The target is a DNA-binding response regulator of the OmpR family, from Hyphomicrobiales.

Target sequence: MPNTLQNLNILIVEDEVITAMDVAATVEYAGGTVLGPCNSVQDALDLIEHNTIHAAILDVNLRDGDVWPLLERLRAHGIFVIVYSSAGLPKEMTKRHPGLSFFHKPMPHAVLARALINAF

Starting minibinder sequence: SEIEELIRELERVERRIEDYQKKLKRRRRRRGRRSRRDRDKQRKLREMKDRVRYMLAVLRNIPEDDPDAEEIVEFIRLFLKFMPKYLEKEFGD

Computed backbone of the complex, before any changes:
């Protein structure tokens, strides 16, 4: 489905390198523009500061810091967020962010692209 | 051909990964101990090399008239768009 994400800037924050590259290629195949992929909270914050972002795909298991402040910042700016993780969401996260889009690893990555398409 | 060009590019990337693996091994020998950061870097390099080798095998064995060939080639090209930047950022010192 080429160009179904056209004009959308999608931030990808993911520490697992092959997953990061696969998701990035999937988003770009659907016509979106990938910011990153990056593997750290600090790099993600730098991208947020310098770019317009319409959606983000976040891993919660990042080695350099807590993803929660990043998630809070993105949602406060009205950015659509998908959490893509090999672990379940903690109950605290579910209570704090009702309706948060969440997908368990592994997934066919077209499912993530579909979720982005449906949000816009 | 476009497939042959991608094969050459993947082969170049494979050699870069192997060069980084050699550099990391030399650094570890000088220090005498392996750090968690070094173990993480070795793991990432192995994962990337395995994926590159898989994509090479796919491209080298794709039937001439495979109806999915165009999609496979395009996805590999997009995947490769991100890998050289990652290698330089993570390992390029």
């Amino acid at each position: 489905m080429p160009n179904t994400l056209q004009n959308l800037n999608i931030l990808i924050v993911e520490d697992e390198v092959i997953t990061a590259m696969d998701v990035a290629a999937t988003v770009e195949y659907a016509g979106g523009t990938v910011l990153g992929p990056c593997n750290s909270v600090q790099d993600a914050l730098d991208l947020i500061e310098h770019n317009t972002i319409h959606a983000a795909i976040l891993d919660v298991n990042l080695r350099d810091g807590d993803v929660w402040p990043l998630l809070e910042r993105l949602r406060a700016h009205g950015i659509f967020v998908i959490v893509y993780s090999s672990a379940g969401l903690p109950k605290e996260m579910t209570k704090r962010h009702p309706g948060l889009s969440f997908f368990h690893k592994p997934m066919p990555h077209a499912v993530l692209a579909r979720a982005l398409i449906n949000a816009f | 051909s476009e497939i042959e060009e991608l094969i050459r590019e993947l082969e170049r990337v494979e050699r870069r990964i192997e060069d980084y693996q050699k550099k990391l091994k030399r650094r570890r020998r000088r220090r005498g101990r392996r750090s968690r950061r070094d173990r993480d870097k070795q793991r990432k390099l192995r994962e990337m090399k395995d994926r590159v080798r898989y994509m090479l095998a796919v491209l080298r064995n794709i039937p001439e008239d495979d109806p999915d060939a165009e999609e496979i080639v395009e996805f590999i090209r997009l995947f490769l768009k991100f890998m050289p930047k990652y290698l330089e950022k993570e390992f390029g010192d």

Every structure and every change in binding described here is a computed prediction, not a measurement.

## Variant 1: positions 75, 78 and 82

The binder replacements are F to W at position 75, L to I at position 78 and F to R at position 82. Of the two, the starting design and this variant, the starting design is by far the better predicted binder.

All three sit on the binder's third helix. F75 originally rests on target A25, L78 on A25, E28 and Y29, and F82 on M21, A24, E28, V34 and P37. The variant has no reliable pose, so its contacts are unknown. Arginine plausibly suits the largely nonpolar site around position 82 poorly, though the other replacements may contribute. The starting design remains the template, the best design so far and the basis for the next variant.

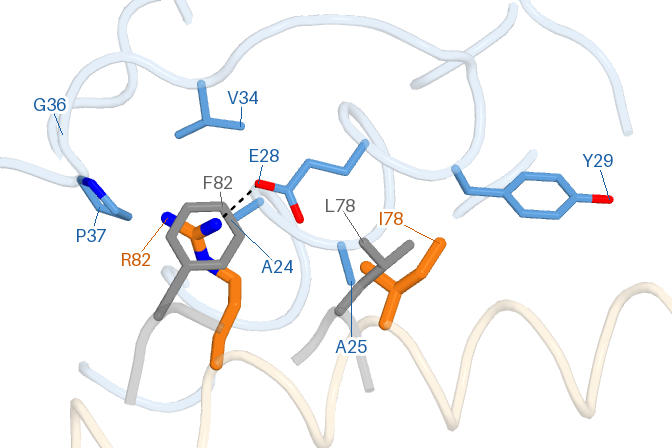
F to R at 82 and L to I at 78 near target A24, A25, E28 and Y29, with old side chains gray, new ones orange and target residues blue. Each close-up shows one of several predicted models, with close polar atoms joined by dashes; the description keeps to bonds found in a majority of the models.

## Variant 2: positions 37, 74 and 86

Here the replacements are R to E at position 37, E to R at position 74 and Y to I at position 86. Their predicted effect on binding is favorable.

R74 keeps the glutamate's packing against target Y29 and adds a hydrogen bond to its backbone. I86 covers target V17 and M21 as tyrosine did, with a smaller, wholly nonpolar side chain. On the second helix, E37 only grazes target R63, while binder R36 is no longer close to that like charge. Any of these could help. The variant becomes the template.

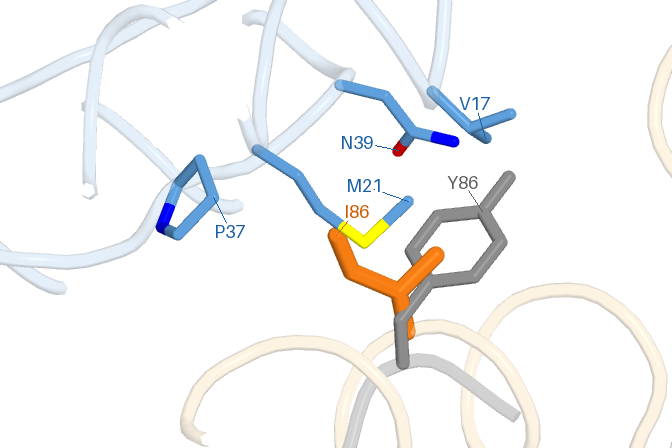
Y to I at 86, with target V17, M21, P37 and N39.

## Variant 3: positions 85 and 90

This variant has K to R at position 85 and E to R at position 90. In their presence, predicted binding appears enhanced.

Both lie late in the third helix. Position 85 hydrogen-bonds to the backbone of target G36 before and after. E90 bonded to target N39 and touched V17, but sat near the negative D15. R90 removes that repulsion, packs against N39 and bonds to the backbone of E14, D15 and P37, as suits a group rich in hydrogen-bond donors. Binder F91 also gains contact with target V17. Position 90 is the likelier source of the gain, although it is not changed alone. Both arginines join the template.

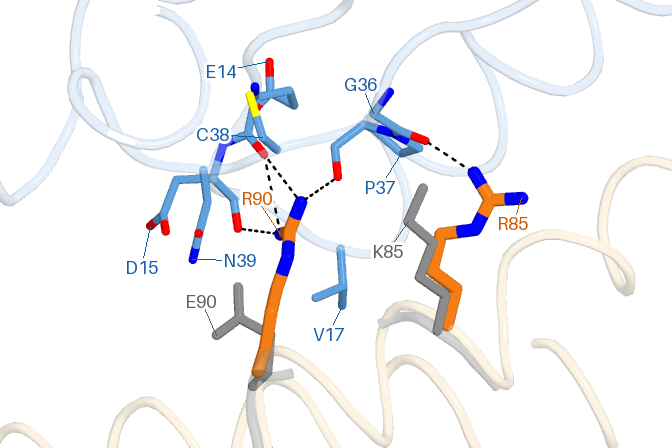
E to R at 90 and K to R at 85, with target E14, D15, G36, P37 and N39.

## Variant 4: positions 71 and 79

The replacements are E to P at position 71 and F to V at position 79. With them in place, the target is predicted to be engaged better than by the template.

Position 71 just brushes target Y29 either way. F79 lay against target M21 and D22, whereas V79 touches only M21. Binder M48 loses M21, but binder E47, F75 and I86 gain target I18, Y29 and P37, respectively. Removing a bulky ring may let the helices settle differently, though proline's share is unknown. Both replacements are carried forward.

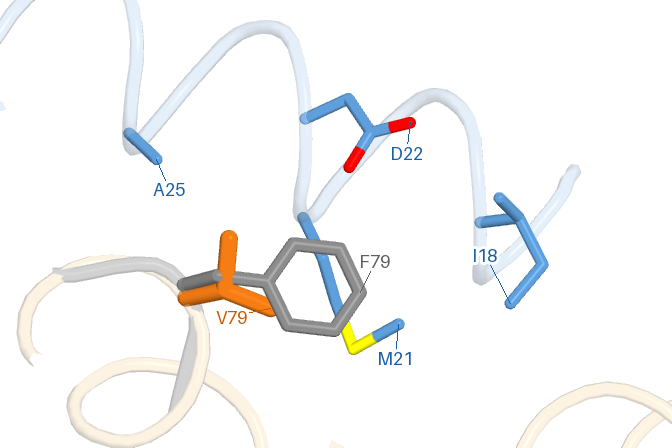
F to V at 79, with target I18, M21, D22 and A25.

## Variant 5: positions 47, 74 and 86

Next come E to A at position 47, R to K at position 74 and I to Y at position 86. Together they severely impair predicted binding.

A47 keeps target I18 and removes a negative charge near E16, which looks harmless. However, K74 lacks arginine's bond to the target's Y29 backbone, and Y86 keeps V17 and M21 but loses P37. Binder F75, V79 and R85 also lose contacts, suggesting that the third helix sits less snugly. The template stays.

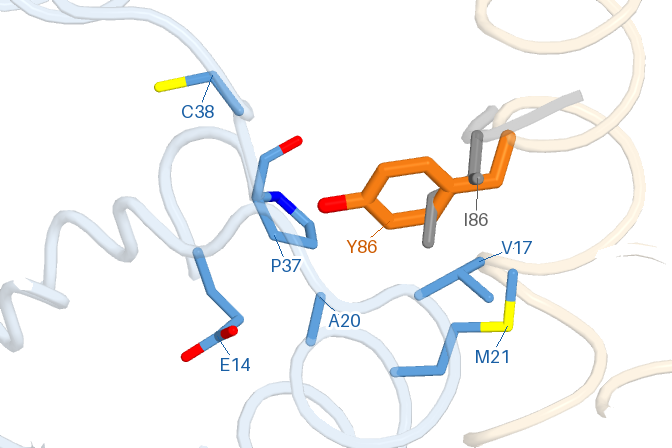
I to Y at 86, with target V17, A20, M21 and P37.

## Variant 6: positions 78 and 89

The binder receives L to A at position 78 and K to R at position 89. Predicted binding goes down relative to the template.

A78 still touches target A25 and E28 but no longer reaches Y29. R89 preserves lysine's salt bridge with target D43. The shorter side chain at 78 is therefore the likelier cause, despite some added packing by binder K81 and F82. Neither replacement is kept.

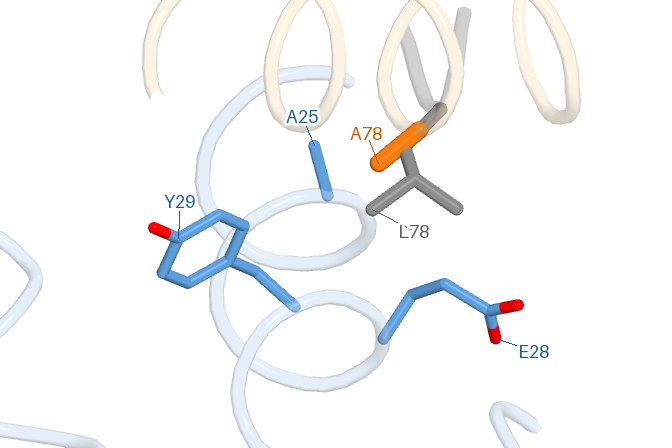
L to A at 78, with target A25, E28 and Y29.

## Variant 7: positions 48, 75 and 90

This variant combines M to K at position 48, F to V at position 75 and R to Y at position 90. Between it and the template, the prediction strongly favors the template.

No dependable pose emerges. In the template, M48 lies against target V17, F75 covers A25 and Y29, and R90 bonds to the backbone of the target's loops. Putting a charge beside V17 or shrinking the ring at 75 could each spoil nonpolar packing, but this variant cannot separate the three replacements.

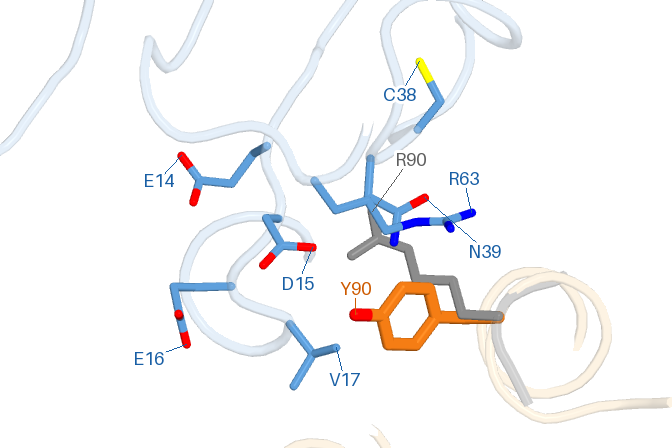
R to Y at 90, laid onto the template's pose, near target E14, D15, C38 and N39.

## Variant 8: positions 38 and 72

The replacements are D to T at position 38 and I to T at position 72. Their predicted effect is about neutral.

These binder positions, on the second and third helices, make no lasting target contact before or after, which probably explains the result. The template is unchanged.

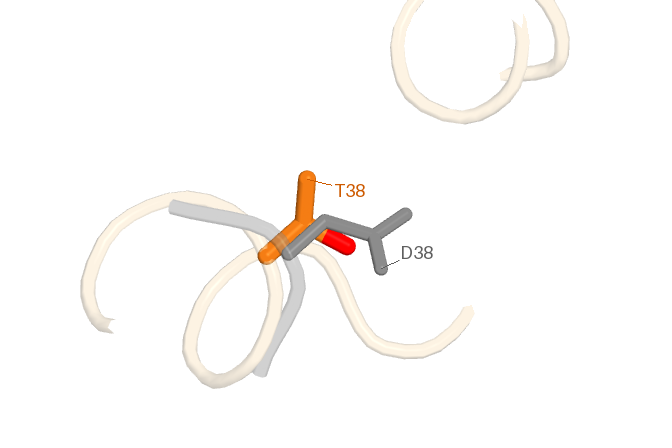
D to T at 38, with no target residue close enough to draw.

## Variant 9: positions 8 and 33

Here the binder has R to G at position 8 and R to P at position 33. In their presence, predicted binding appears essentially unaffected.

Position 8 is in the first helix and position 33 in a loop, and neither holds on to the target in either design. Nothing is carried forward.

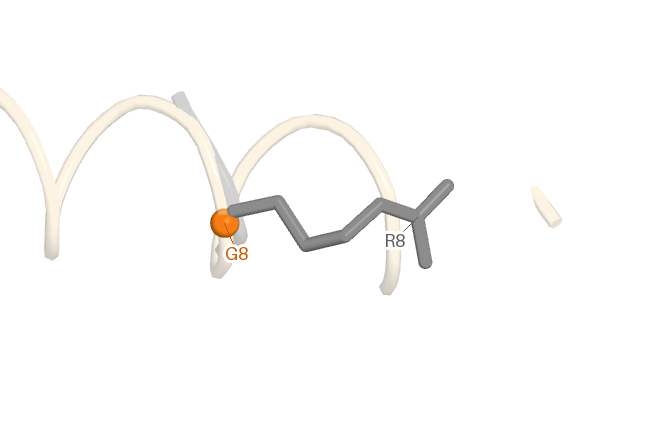
R to G at 8, with no target residue in range.

## Variant 10: positions 16 and 25

The replacements are R to M at position 16 and K to G at position 25. The variant is expected to engage the target about as well as the template.

Both are in the binder's first helix, without steady target contacts before or after. Glycine generally destabilizes helices, but no binding cost is apparent here. The template stands.

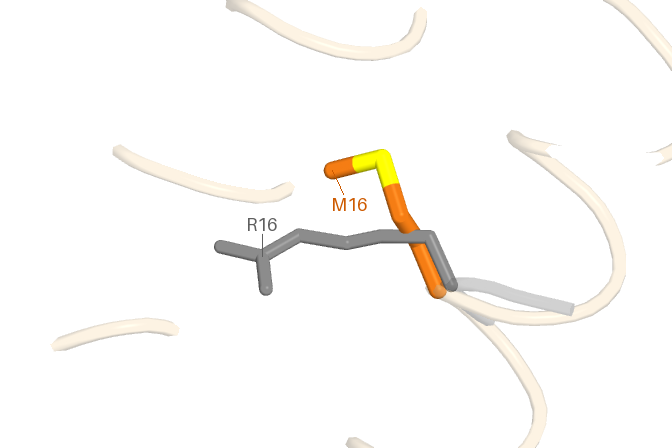
R to M at 16, with no target residue near enough to show.

## Variant 11: positions 12 and 90

This variant pairs R to A at position 12 with R to Y at position 90. The pair hardly moves predicted binding.

Position 12 is off the interface, so this is a cleaner look at tyrosine. Y90 bonds to the backbone of target E14 and C38 and packs against D15, V17, C38 and N39. Its ring seems to compensate for arginine's lost bonds to D15 and P37, so positive charge appears dispensable here. This also points to positions 48 and 75 as the trouble in variant 7. The template keeps R90.

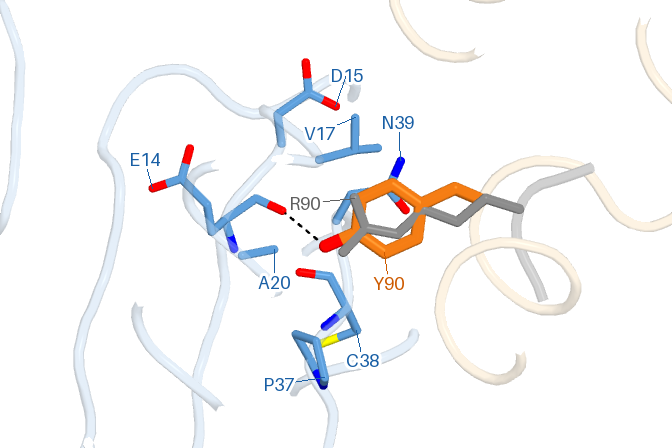
R to Y at 90, with target E14, D15, V17, C38 and N39.

## Variant 12: positions 47 and 90

The binder takes E to D at position 47 and R to K at position 90. Predicted binding falls below the template's.

D47, like glutamate, touches target I18 and lies near the like-charged E16. K90 forms a salt bridge with target D15 but loses arginine's backbone bonds and N39 packing, and binder F91 leaves target V17. Alongside the tyrosine result, this suggests that backbone bonding and packing matter more than charge at 90, although D47 may contribute. Both are dropped.

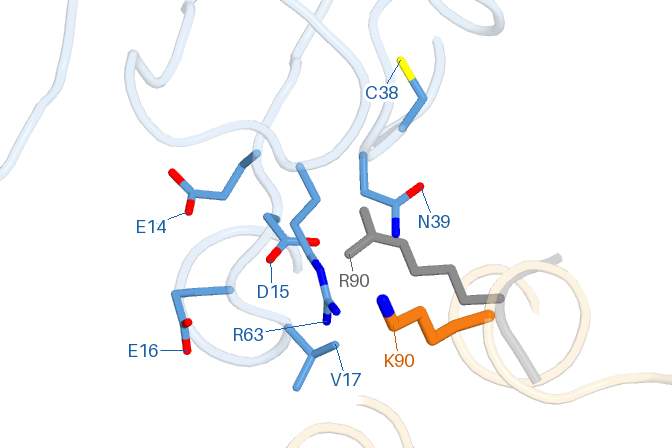
R to K at 90, with target E14, D15, C38 and N39.

## Variant 13: positions 81, 85 and 86

The replacements are K to E at position 81, R to M at position 85 and I to T at position 86. The template is the better predicted binder by a wide margin.

The variant cannot be placed with confidence, but each replacement threatens a contact. Glutamate puts a like charge where K81 pairs with target E28. Methionine's side chain cannot donate R85's hydrogen bond to the target's G36 backbone. Threonine brings a hydroxyl to the nonpolar patch of target V17, M21 and P37. None is retained.

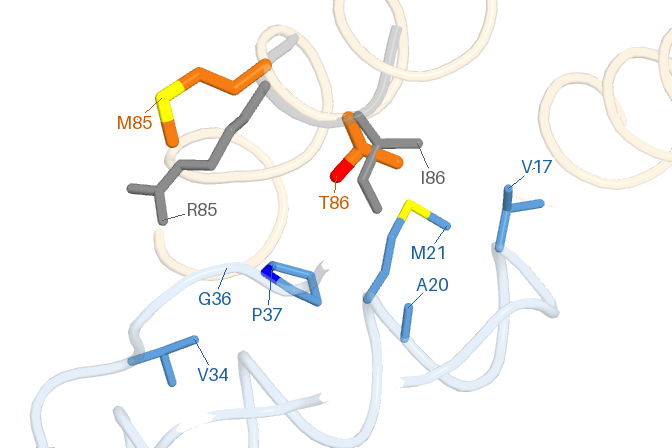
I to T at 86 and R to M at 85, laid onto the template's pose, near target V17, M21, G36 and P37.

## Variant 14: positions 78 and 82

This variant has L to D at position 78 and F to M at position 82. The predicted effect is strongly unfavorable.

There is no trustworthy pose. Aspartate would replace leucine's packing on target A25, E28 and Y29 with a negative charge beside E28. Methionine is nonpolar, but may fit less well than F82's flat ring against target A24, E28, V34 and P37. Either could be responsible, and the template stays.

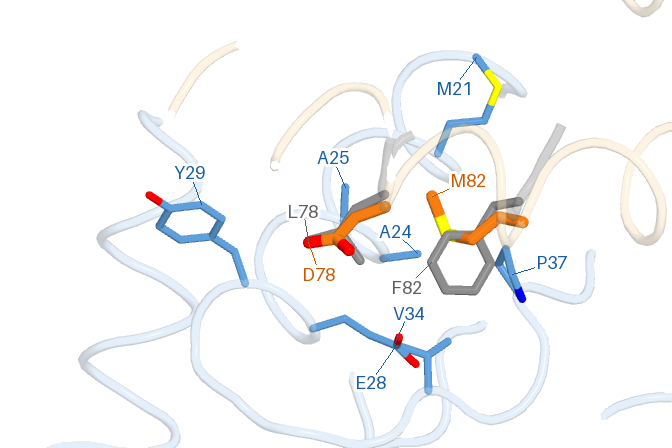
F to M at 82 and L to D at 78, laid onto the template's pose, near target A24, A25, E28 and Y29.

## Variant 15: positions 47, 51 and 91

Here the replacements are E to K at position 47, R to H at position 51 and F to Y at position 91. In their presence, predicted binding appears diminished.

K47 turns repulsion from target E16 into a salt bridge but gives up I18. H51 keeps target I18 but loses arginine's salt bridge with D22. Y91 only skims target V17, which binder K44 also stops packing against, and R90 loses its bond to target P37. These losses apparently outweigh the new charge pair, and the variant is set aside.

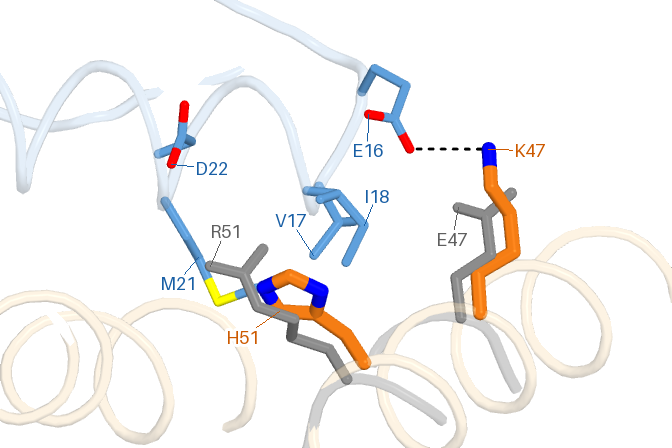
R to H at 51 and E to K at 47, with target E16, I18 and D22.

## Variant 16: positions 75 and 83

The replacements are F to Y at position 75 and M to Y at position 83. With these in place, the target is predicted to be engaged far worse than by the template.

F75 normally rests on target A25 and Y29, and M83 on target M21. Added hydroxyls and the greater bulk at 83 may crowd these sites, but without a credible pose that remains an inference. Neither tyrosine is kept.

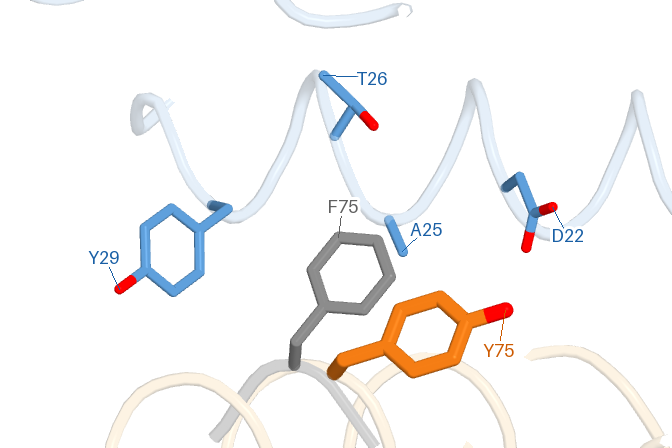
F to Y at 75, laid onto the template's pose, near target D22, A25, T26 and Y29.

## Variant 17: positions 44 and 86

This variant carries K to R at position 44 and I to L at position 86. The combination impairs predicted binding.

R44 keeps lysine's salt bridge and backbone bond with target D15 and adds a bridge to E16. However, it loses packing on D15 and V17 and approaches the positive target R63. L86 touches the same target residues as isoleucine, while binder E47 loses target I18 and R90 loses its bond to P37. The contacts point toward position 44, though leucine's shape may also matter. The template stays.

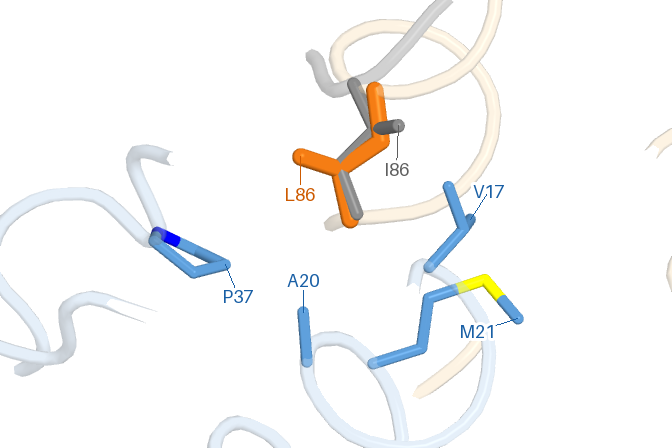
I to L at 86, with target V17, A20, M21 and P37.

## The resulting design

The best design overall is variant 4, predicted to bind far better than the start. It carries E37, P71, R74, V79, R85, I86 and R90, and its modelled interface is a confident one.

Final sequence: SEIEELIRELERVERRIEDYQKKLKRRRRRRGRRSREDRDKQRKLREMKDRVRYMLAVLRNIPEDDPDAEPIVRFIRLVLKFMPRILEKRFGD

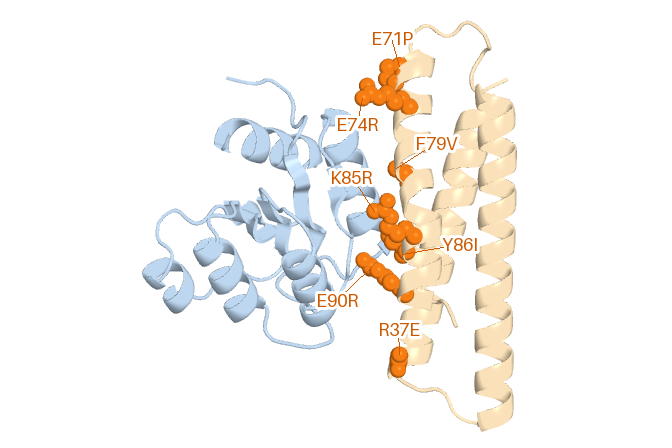
The final complex, with the target pale blue, the binder pale orange and side chains that differ from the start as orange spheres.

## What this target wants

The predictions favor a nonpolar core on the binder's third helix. F75, L78 and F82 cover the target surface around A24, A25 and Y29, while V79, M83, I86 and F91, helped by M48 on the second helix, cover V17 and M21. The best design uses compact, branched side chains at 79 and 86.

Around this core, the predictions favor positive residues facing the target's acids: binder R43 with E16, K44 with D15, R51 with D22, K81 with E28 and K89 with D43. They also favor long hydrogen-bond donors that reach the target's backbone, namely arginine at 74, 85 and 90, with tyrosine about as good at 90.

The things to avoid are charged or polar groups in the core, smaller side chains at 75 or 78, and new salt bridges that cost packing or backbone bonds. Because the replacements come in groups, these preferences are inferences. Those tried only at positions away from the interface make little predicted difference.